# Minibinder variants against the DDE-1 domain of human Tigger transposable element-derived protein 2

Target sequence: LQPEQIYGADQTGLFWKCLPSRTLTLETDQSTSGCRSSRERIIIMCCANATGLHKLNLCVVGKAKKPRAFKGTDLSNLPVTYYSQKGAWIEQSVFRQWFEKYFVPQVQKHLKSKGLLEKAVLLLDFPPARPNEEMLSSDDGRIIVKYLPPNVTSLIQPMSQGVLATVKRYYRAGLLQKYMDEGNDPKIFWKNLTVLDAIYEVSRAWNMVKSSTITKAW

Starting minibinder, 70 residues: GLSVAEELRELEQEARELEAEDRRRREAGLGDARSAAVADSVEVARIVLIVLRFVNERFERENNGEDPDQ

The site centers on a hydrophobic surface that includes target I6, A50, V121, L123, I156 and W218, flanked by K146 and K216. The binder's second helix covers it with I47, V48, I50, V51, L52 and F54, while binder D40 and E62 form salt bridges with the two lysines. The first helix touches target L155, and the tail meets target S211 and S212.

All structures and effects on binding here are computed predictions, not measurements.

## D to Y at position 40, V to A at 51, F to H at 54

Q: What is the expected binding outcome relative to the starting design?

A: Likely impaired. Binder D40's salt bridge to target K146 is removed, while V51 shrinks and F54 turns polar in the hydrophobic center. The variant cannot be placed reliably, so the cause is unresolved.

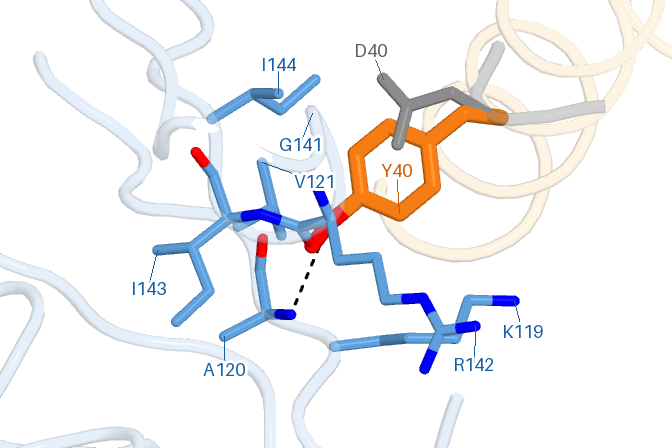
D to Y at position 40, with the old binder laid onto the new pose: old side chain gray, new orange, and target residues including V121 and I143 blue. Throughout, dashed lines are the polar contacts of just the one model drawn; the description keeps to bonds found in a majority of the models.

## V to E at position 44, R to D at 58

Q: What happens to binding in this variant?

A: It is predicted to fall. Binder V44 originally rests against target K146, and R58 against target S212 and T215. Carboxylates may pack poorly there, though the new arrangement is uncertain.

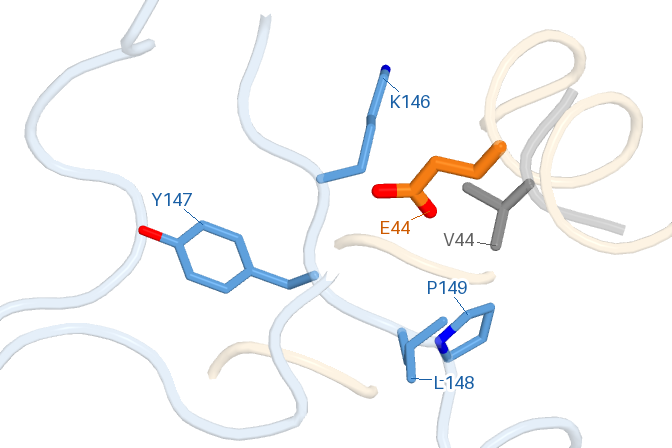
V to E at position 44, beside target K146 through P149.

## L to M at position 52, F to D at 59

Q: Is this variant predicted to be the better binder?

A: No, predicted worse. The mutations replace side chains touching target I156 and K216, respectively. Aspartate could in principle pair with that lysine, but no dependable structure supports this.

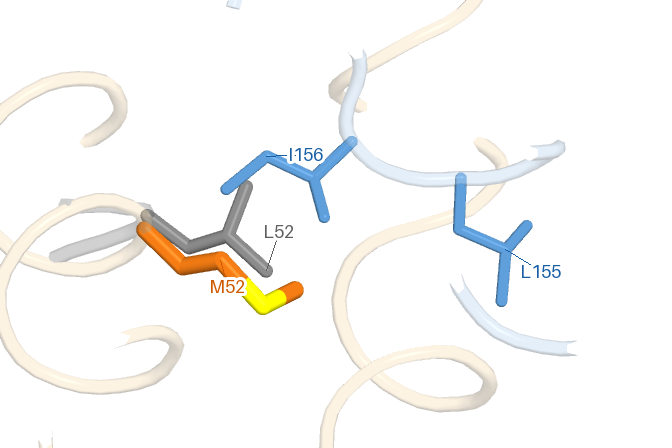
L to M at position 52, near target L155 and I156.

## V to E at position 44, V to L at 51

Q: How is binding expected to compare with the best design so far?

A: Likely impaired. Binder V51 sits among target I6, A50, I156 and W218, where leucine may be too large. With the docking uncertain, the new charge at 44 is equally suspect.

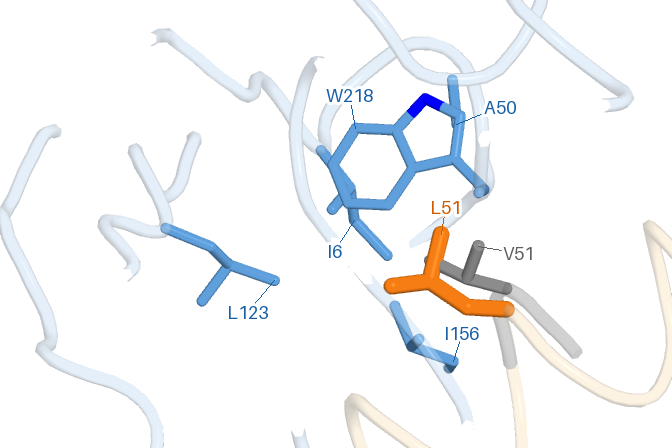
V to L at position 51, among target I6, A50, I156 and W218.

## V to I at position 51, F to L at 54

Q: What do these mutations do to binding?

A: Predicted binding goes down. Binder 51 grows, and 54 loses the ring lying against target P3, T51 and T215. The new contacts are unknown, but hydrophobicity alone appears insufficient.

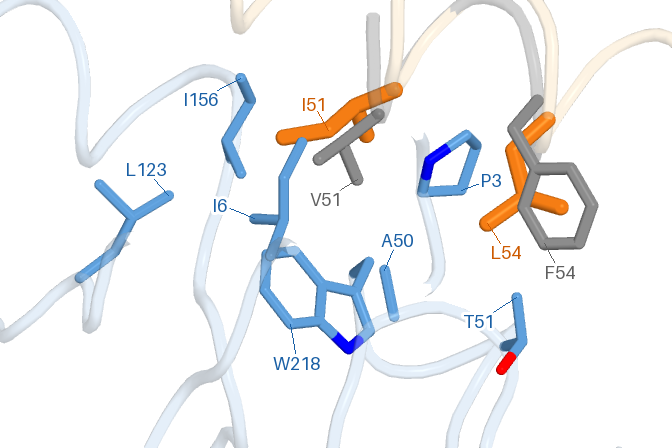
V to I at position 51 and F to L at 54, with target P3, I6, T51 and W218.

## V to W at position 51, F to E at 54, R to H at 58

Q: Is this variant predicted to bind better?

A: No, worse, and without a trustworthy placement. Bulk at binder 51 and charge at 54 plausibly disrupt the hydrophobic center, while R58's contact with target S212 and T215 may also suffer.

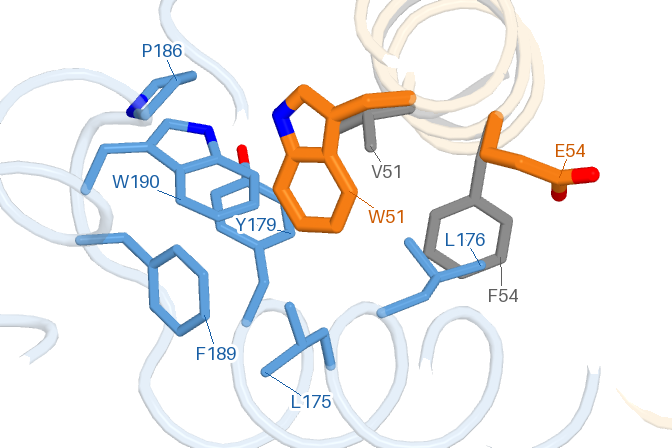
V to W at position 51 and F to E at 54, with the old binder laid onto the new pose near target Y179, F189 and W190.

## D to S at position 40, F to L at 54, V to H at 55

Q: What binding outcome is expected here?

A: Likely weaker binding. The binder gives up the charge facing target K146 and the ring facing P3, and puts a polar residue where V55 meets target T215. No reliable structure separates these effects.

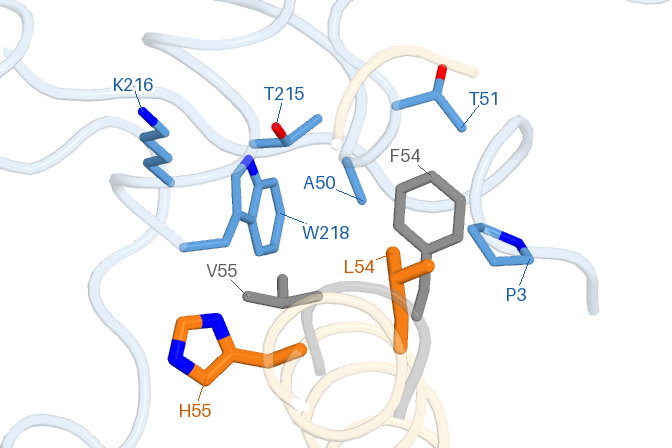
F to L at position 54 and V to H at 55, near target P3, T51 and T215.

## V to W at position 44, E to Q at 62

Q: What happens to binding with this pair?

A: It is expected to drop. Tryptophan may crowd the space beside target K146, and glutamine cannot keep the salt bridge to target K216. The modelled complex is too uncertain to check either.

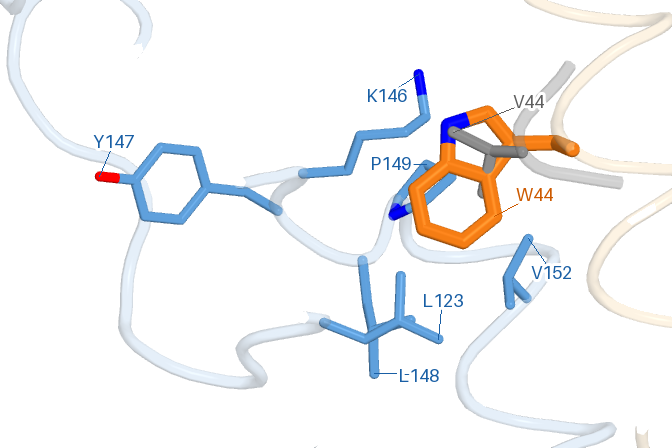
V to W at position 44, beside target K146, L148 and P149.

## D to Y at position 40, F to Y at 54, F to V at 59

Q: Is this variant predicted to outperform the starting design?

A: Yes, by a large margin, and it becomes the best design so far. Binder Y40 trades the salt bridge for packing against target K146 and a hydrogen bond to the Y147 backbone. Binder Y54 keeps the ring's contacts with target P3, T51 and T215, while V59 lets go of target K216. Binder I47 and I50 also gain target K146 and Q2, respectively.

Y40's anchoring may help, but it also appears in an earlier losing variant, and no single mutation can take the credit.

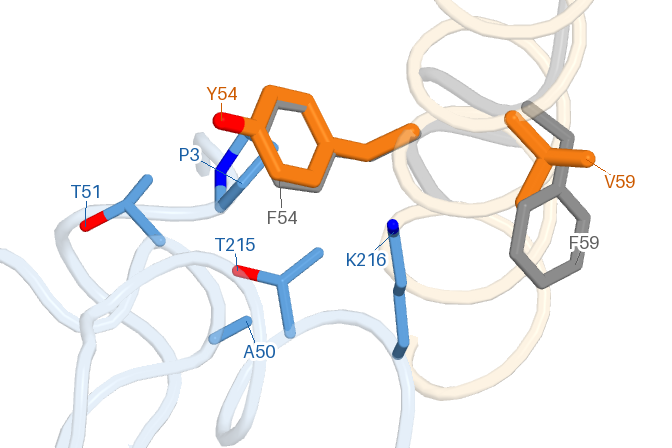
F to Y at position 54 and F to V at 59, with target P3, T51, T215 and K216.

## E to R at position 7, V to A at 51, R to I at 58

Q: What is the expected outcome relative to the best design so far?

A: Likely improved, and all three mutations carry forward. Where binder E7 only grazes target L155, the longer R7 hydrogen-bonds to the backbone of target L155 and W218, a plausible source of the gain. Binder A51 keeps target I6 and W218 but loses A50 and I156, and binder I58 stays against target T215. Binder V55 now reaches target W218 too.

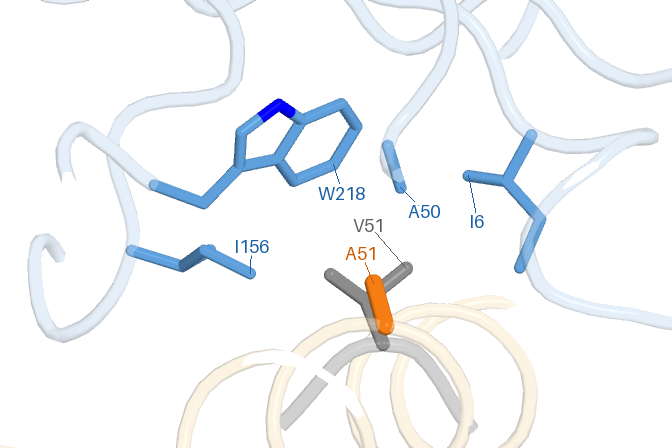
V to A at position 51, among target I6, A50, I156 and W218.

## E to S at position 10, I to L at 50, Y to N at 54

Q: How does binding respond to these mutations?

A: It is predicted to decline. Binder S10 hardly reaches target L155, L50 loses target Q2 and P3, and N54 loses target T51 and T215. The thinner packing probably explains the result.

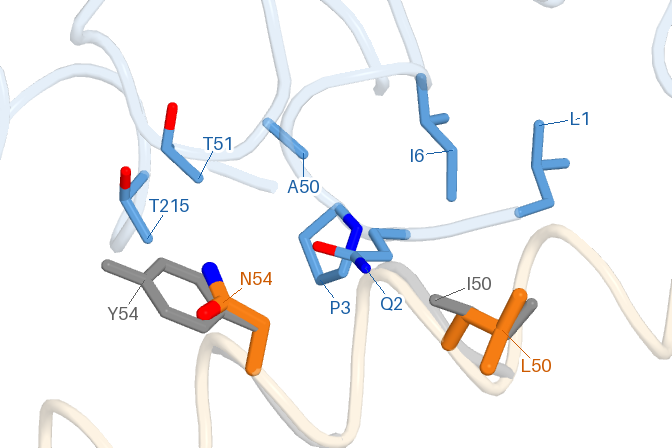
I to L at position 50 and Y to N at 54, with target Q2, P3, T51 and T215.

## Y to E at position 40, A to V at 51, P to D at 68

Q: Is this variant predicted to be the better binder?

A: No, predicted comparable, so it is not kept. Binder E40 exchanges tyrosine's contacts for a salt bridge with target K146, V51 regains target A50 and I156, and D68 hydrogen-bonds to target S212. Binder V55 and D69 lose contacts, so gains and losses may cancel.

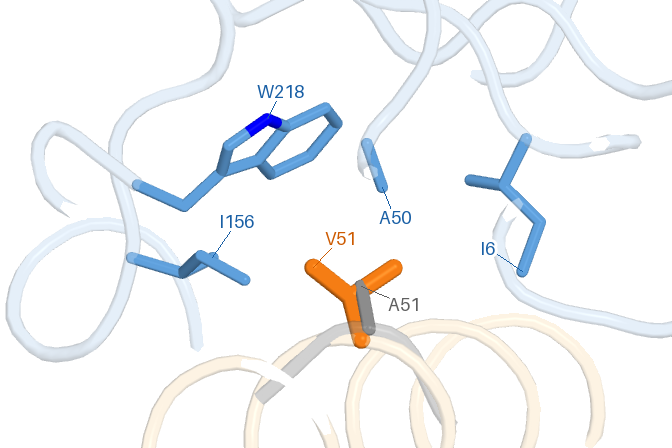
A to V at position 51, among target I6, A50, I156 and W218.

## S to Y at position 41, V to W at 44, Y to T at 54

Q: What is the expected effect on binding?

A: Likely severe impairment, with no credible pose. Large rings replace binder S41 and V44, which both lie against target P149, and 54 loses its ring. Crowding and lost packing may both contribute.

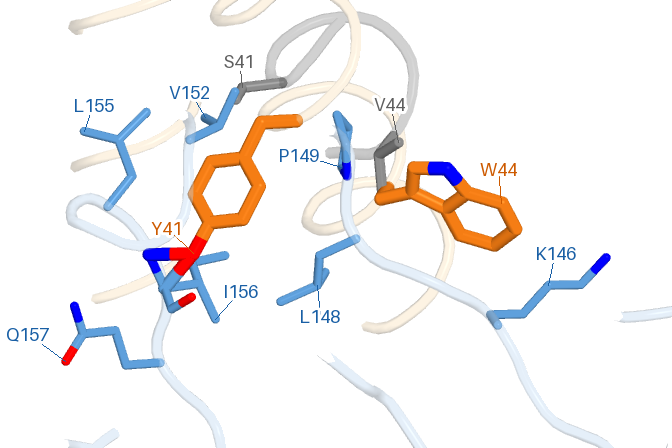
S to Y at position 41 and V to W at 44, with the old binder laid onto the new pose near target K146, L148 and P149.

## R to I at position 7, E to F at 10, I to W at 50

Q: What happens to binding in this variant?

A: It is predicted to fall sharply. Isoleucine cannot make binder R7's hydrogen bonds, and tryptophan may fit poorly where I50 meets target L1, Q2, P3 and I6. The new geometry, including binder F10, remains unsettled.

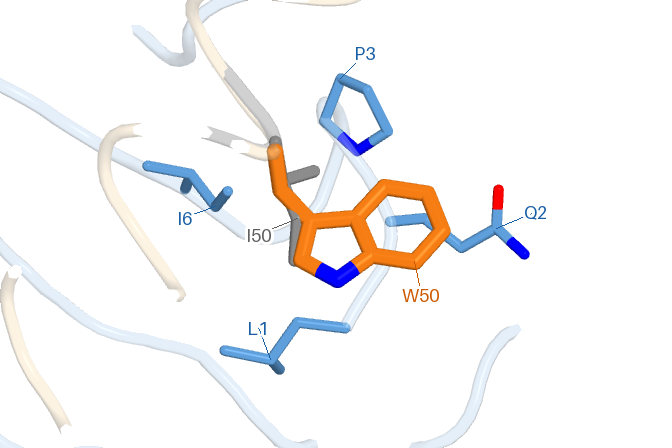
I to W at position 50, beside target L1, Q2, P3 and I6.

## E to L at position 14, Y to F at 40, V to R at 55

Q: Is this combination predicted to bind better?

A: No, predicted worse. Binder L14 still touches target N151, but F40 lacks tyrosine's hydroxyl and loses the bond to target Y147. Binder R55 gains a hydrogen bond to the target K216 backbone, apparently too little to offset this and binder V44's lost contact with target L148.

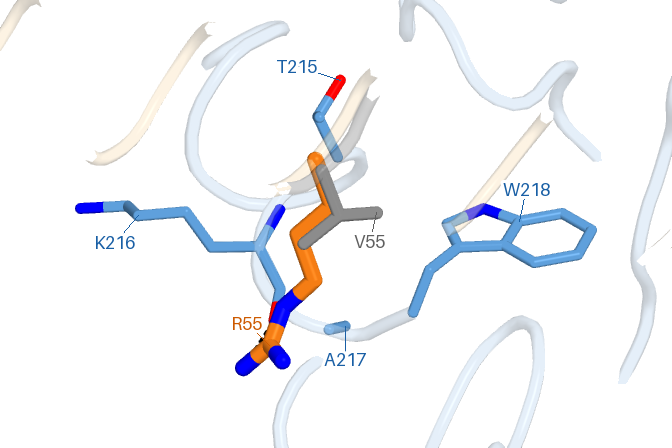
V to R at position 55, near target T215, K216 and W218.

## I to W at position 50, A to L at 51

Q: How is binding expected to compare with the best design so far?

A: Likely much weaker. Both larger residues keep their partners, and binder L51 adds target I156, but binder I47 loses target L1, I6 and V121. The extra bulk may prop the helix away from the hydrophobic surface.

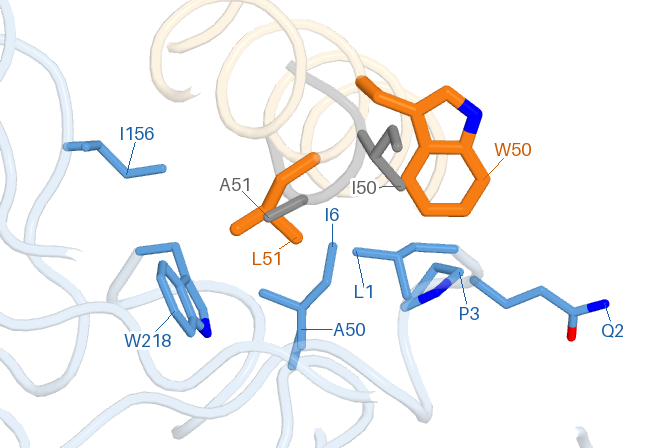
I to W at position 50 and A to L at 51, with target L1, I6, I156 and W218.

## E to L at position 10, E to L at 14

Q: What does this pair do to binding?

A: Predicted binding rises slightly, making this the best design so far. Binder L10 and L14 touch target L155 and N151, respectively, just as the glutamates do. The contacts do not explain the gain, though leucine may better suit nonpolar L155.

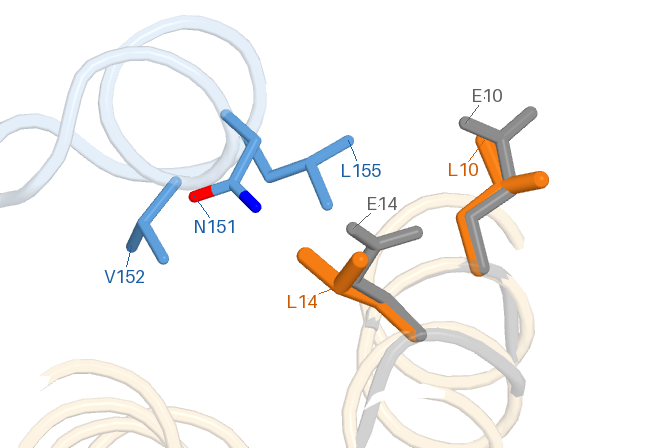
E to L at positions 10 and 14, near target N151, V152 and L155.

## A to L at position 15, G to H at 31, V to A at 55

Q: Is this variant predicted to be the stronger binder?

A: No, about equal, and it is not carried forward. Binder 15 and 31 make no lasting target contact before or after. Binder A55 keeps target T215 but loses W218, perhaps offset by binder L14 reaching target V152 and L155.

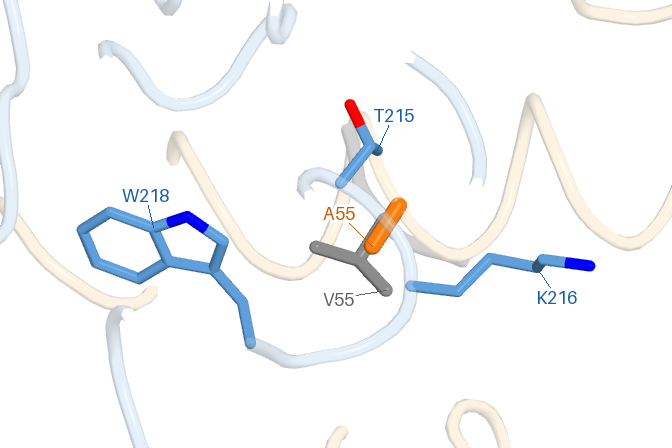
V to A at position 55, near target T215, K216 and W218.

## E to R at position 43, I to L at 50

Q: What binding outcome is expected from these mutations?

A: Likely impaired. Binder E43's salt bridge with target K146 gives way to neighboring positive charges, and binder L50 again loses target Q2 and P3. Either could account for the decline.

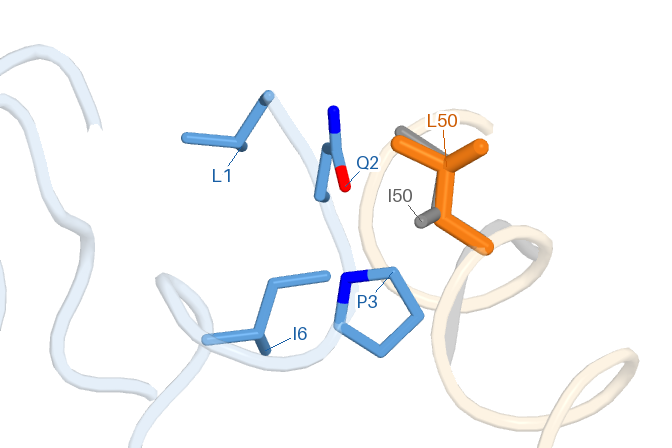
I to L at position 50, beside target L1, Q2, P3 and I6.

## The best design overall

Final sequence: GLSVAERLRLLEQLARELEAEDRRRREAGLGDARSAAVAYSVEVARIVLIALRYVNEIVERENNGEDPDQ

This design carries R7, L10, L14, Y40, A51, Y54, I58 and V59. It is predicted to bind far better than the start, with a confidently modelled interface.

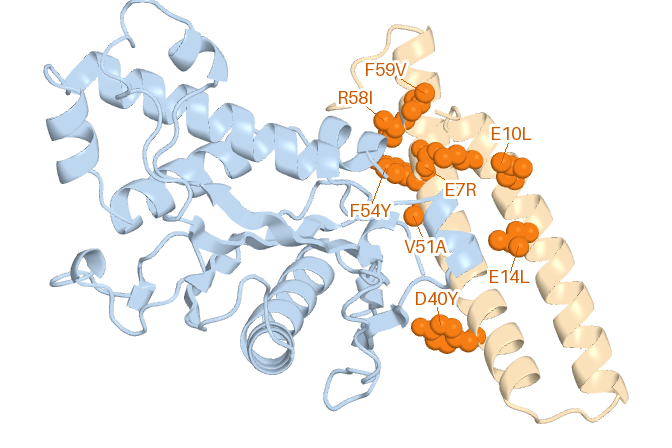
The final complex, target pale blue and binder pale orange, with side chains that differ from the start as orange spheres.

## What this target wants from a binder

Every variant combines mutations, so preferences at single positions are inferences. The predictions favor a closely fitted hydrophobic face on the second helix: V44, I47, I50, a small alanine or valine at 51, and tyrosine or phenylalanine at 54 against target P3, T51 and T215.

Around this core, they favor binder R7 and Y40 hydrogen-bonding to the target backbone, and binder E43 and E62 pairing with target K146 and K216. Leucines at binder 10 and 14 together add a little.

They disfavor variants with anything larger than valine at binder 51, leucine or tryptophan at 50, glutamate or tryptophan at 44, loss of the six-membered ring at 54, or a positive charge at 43.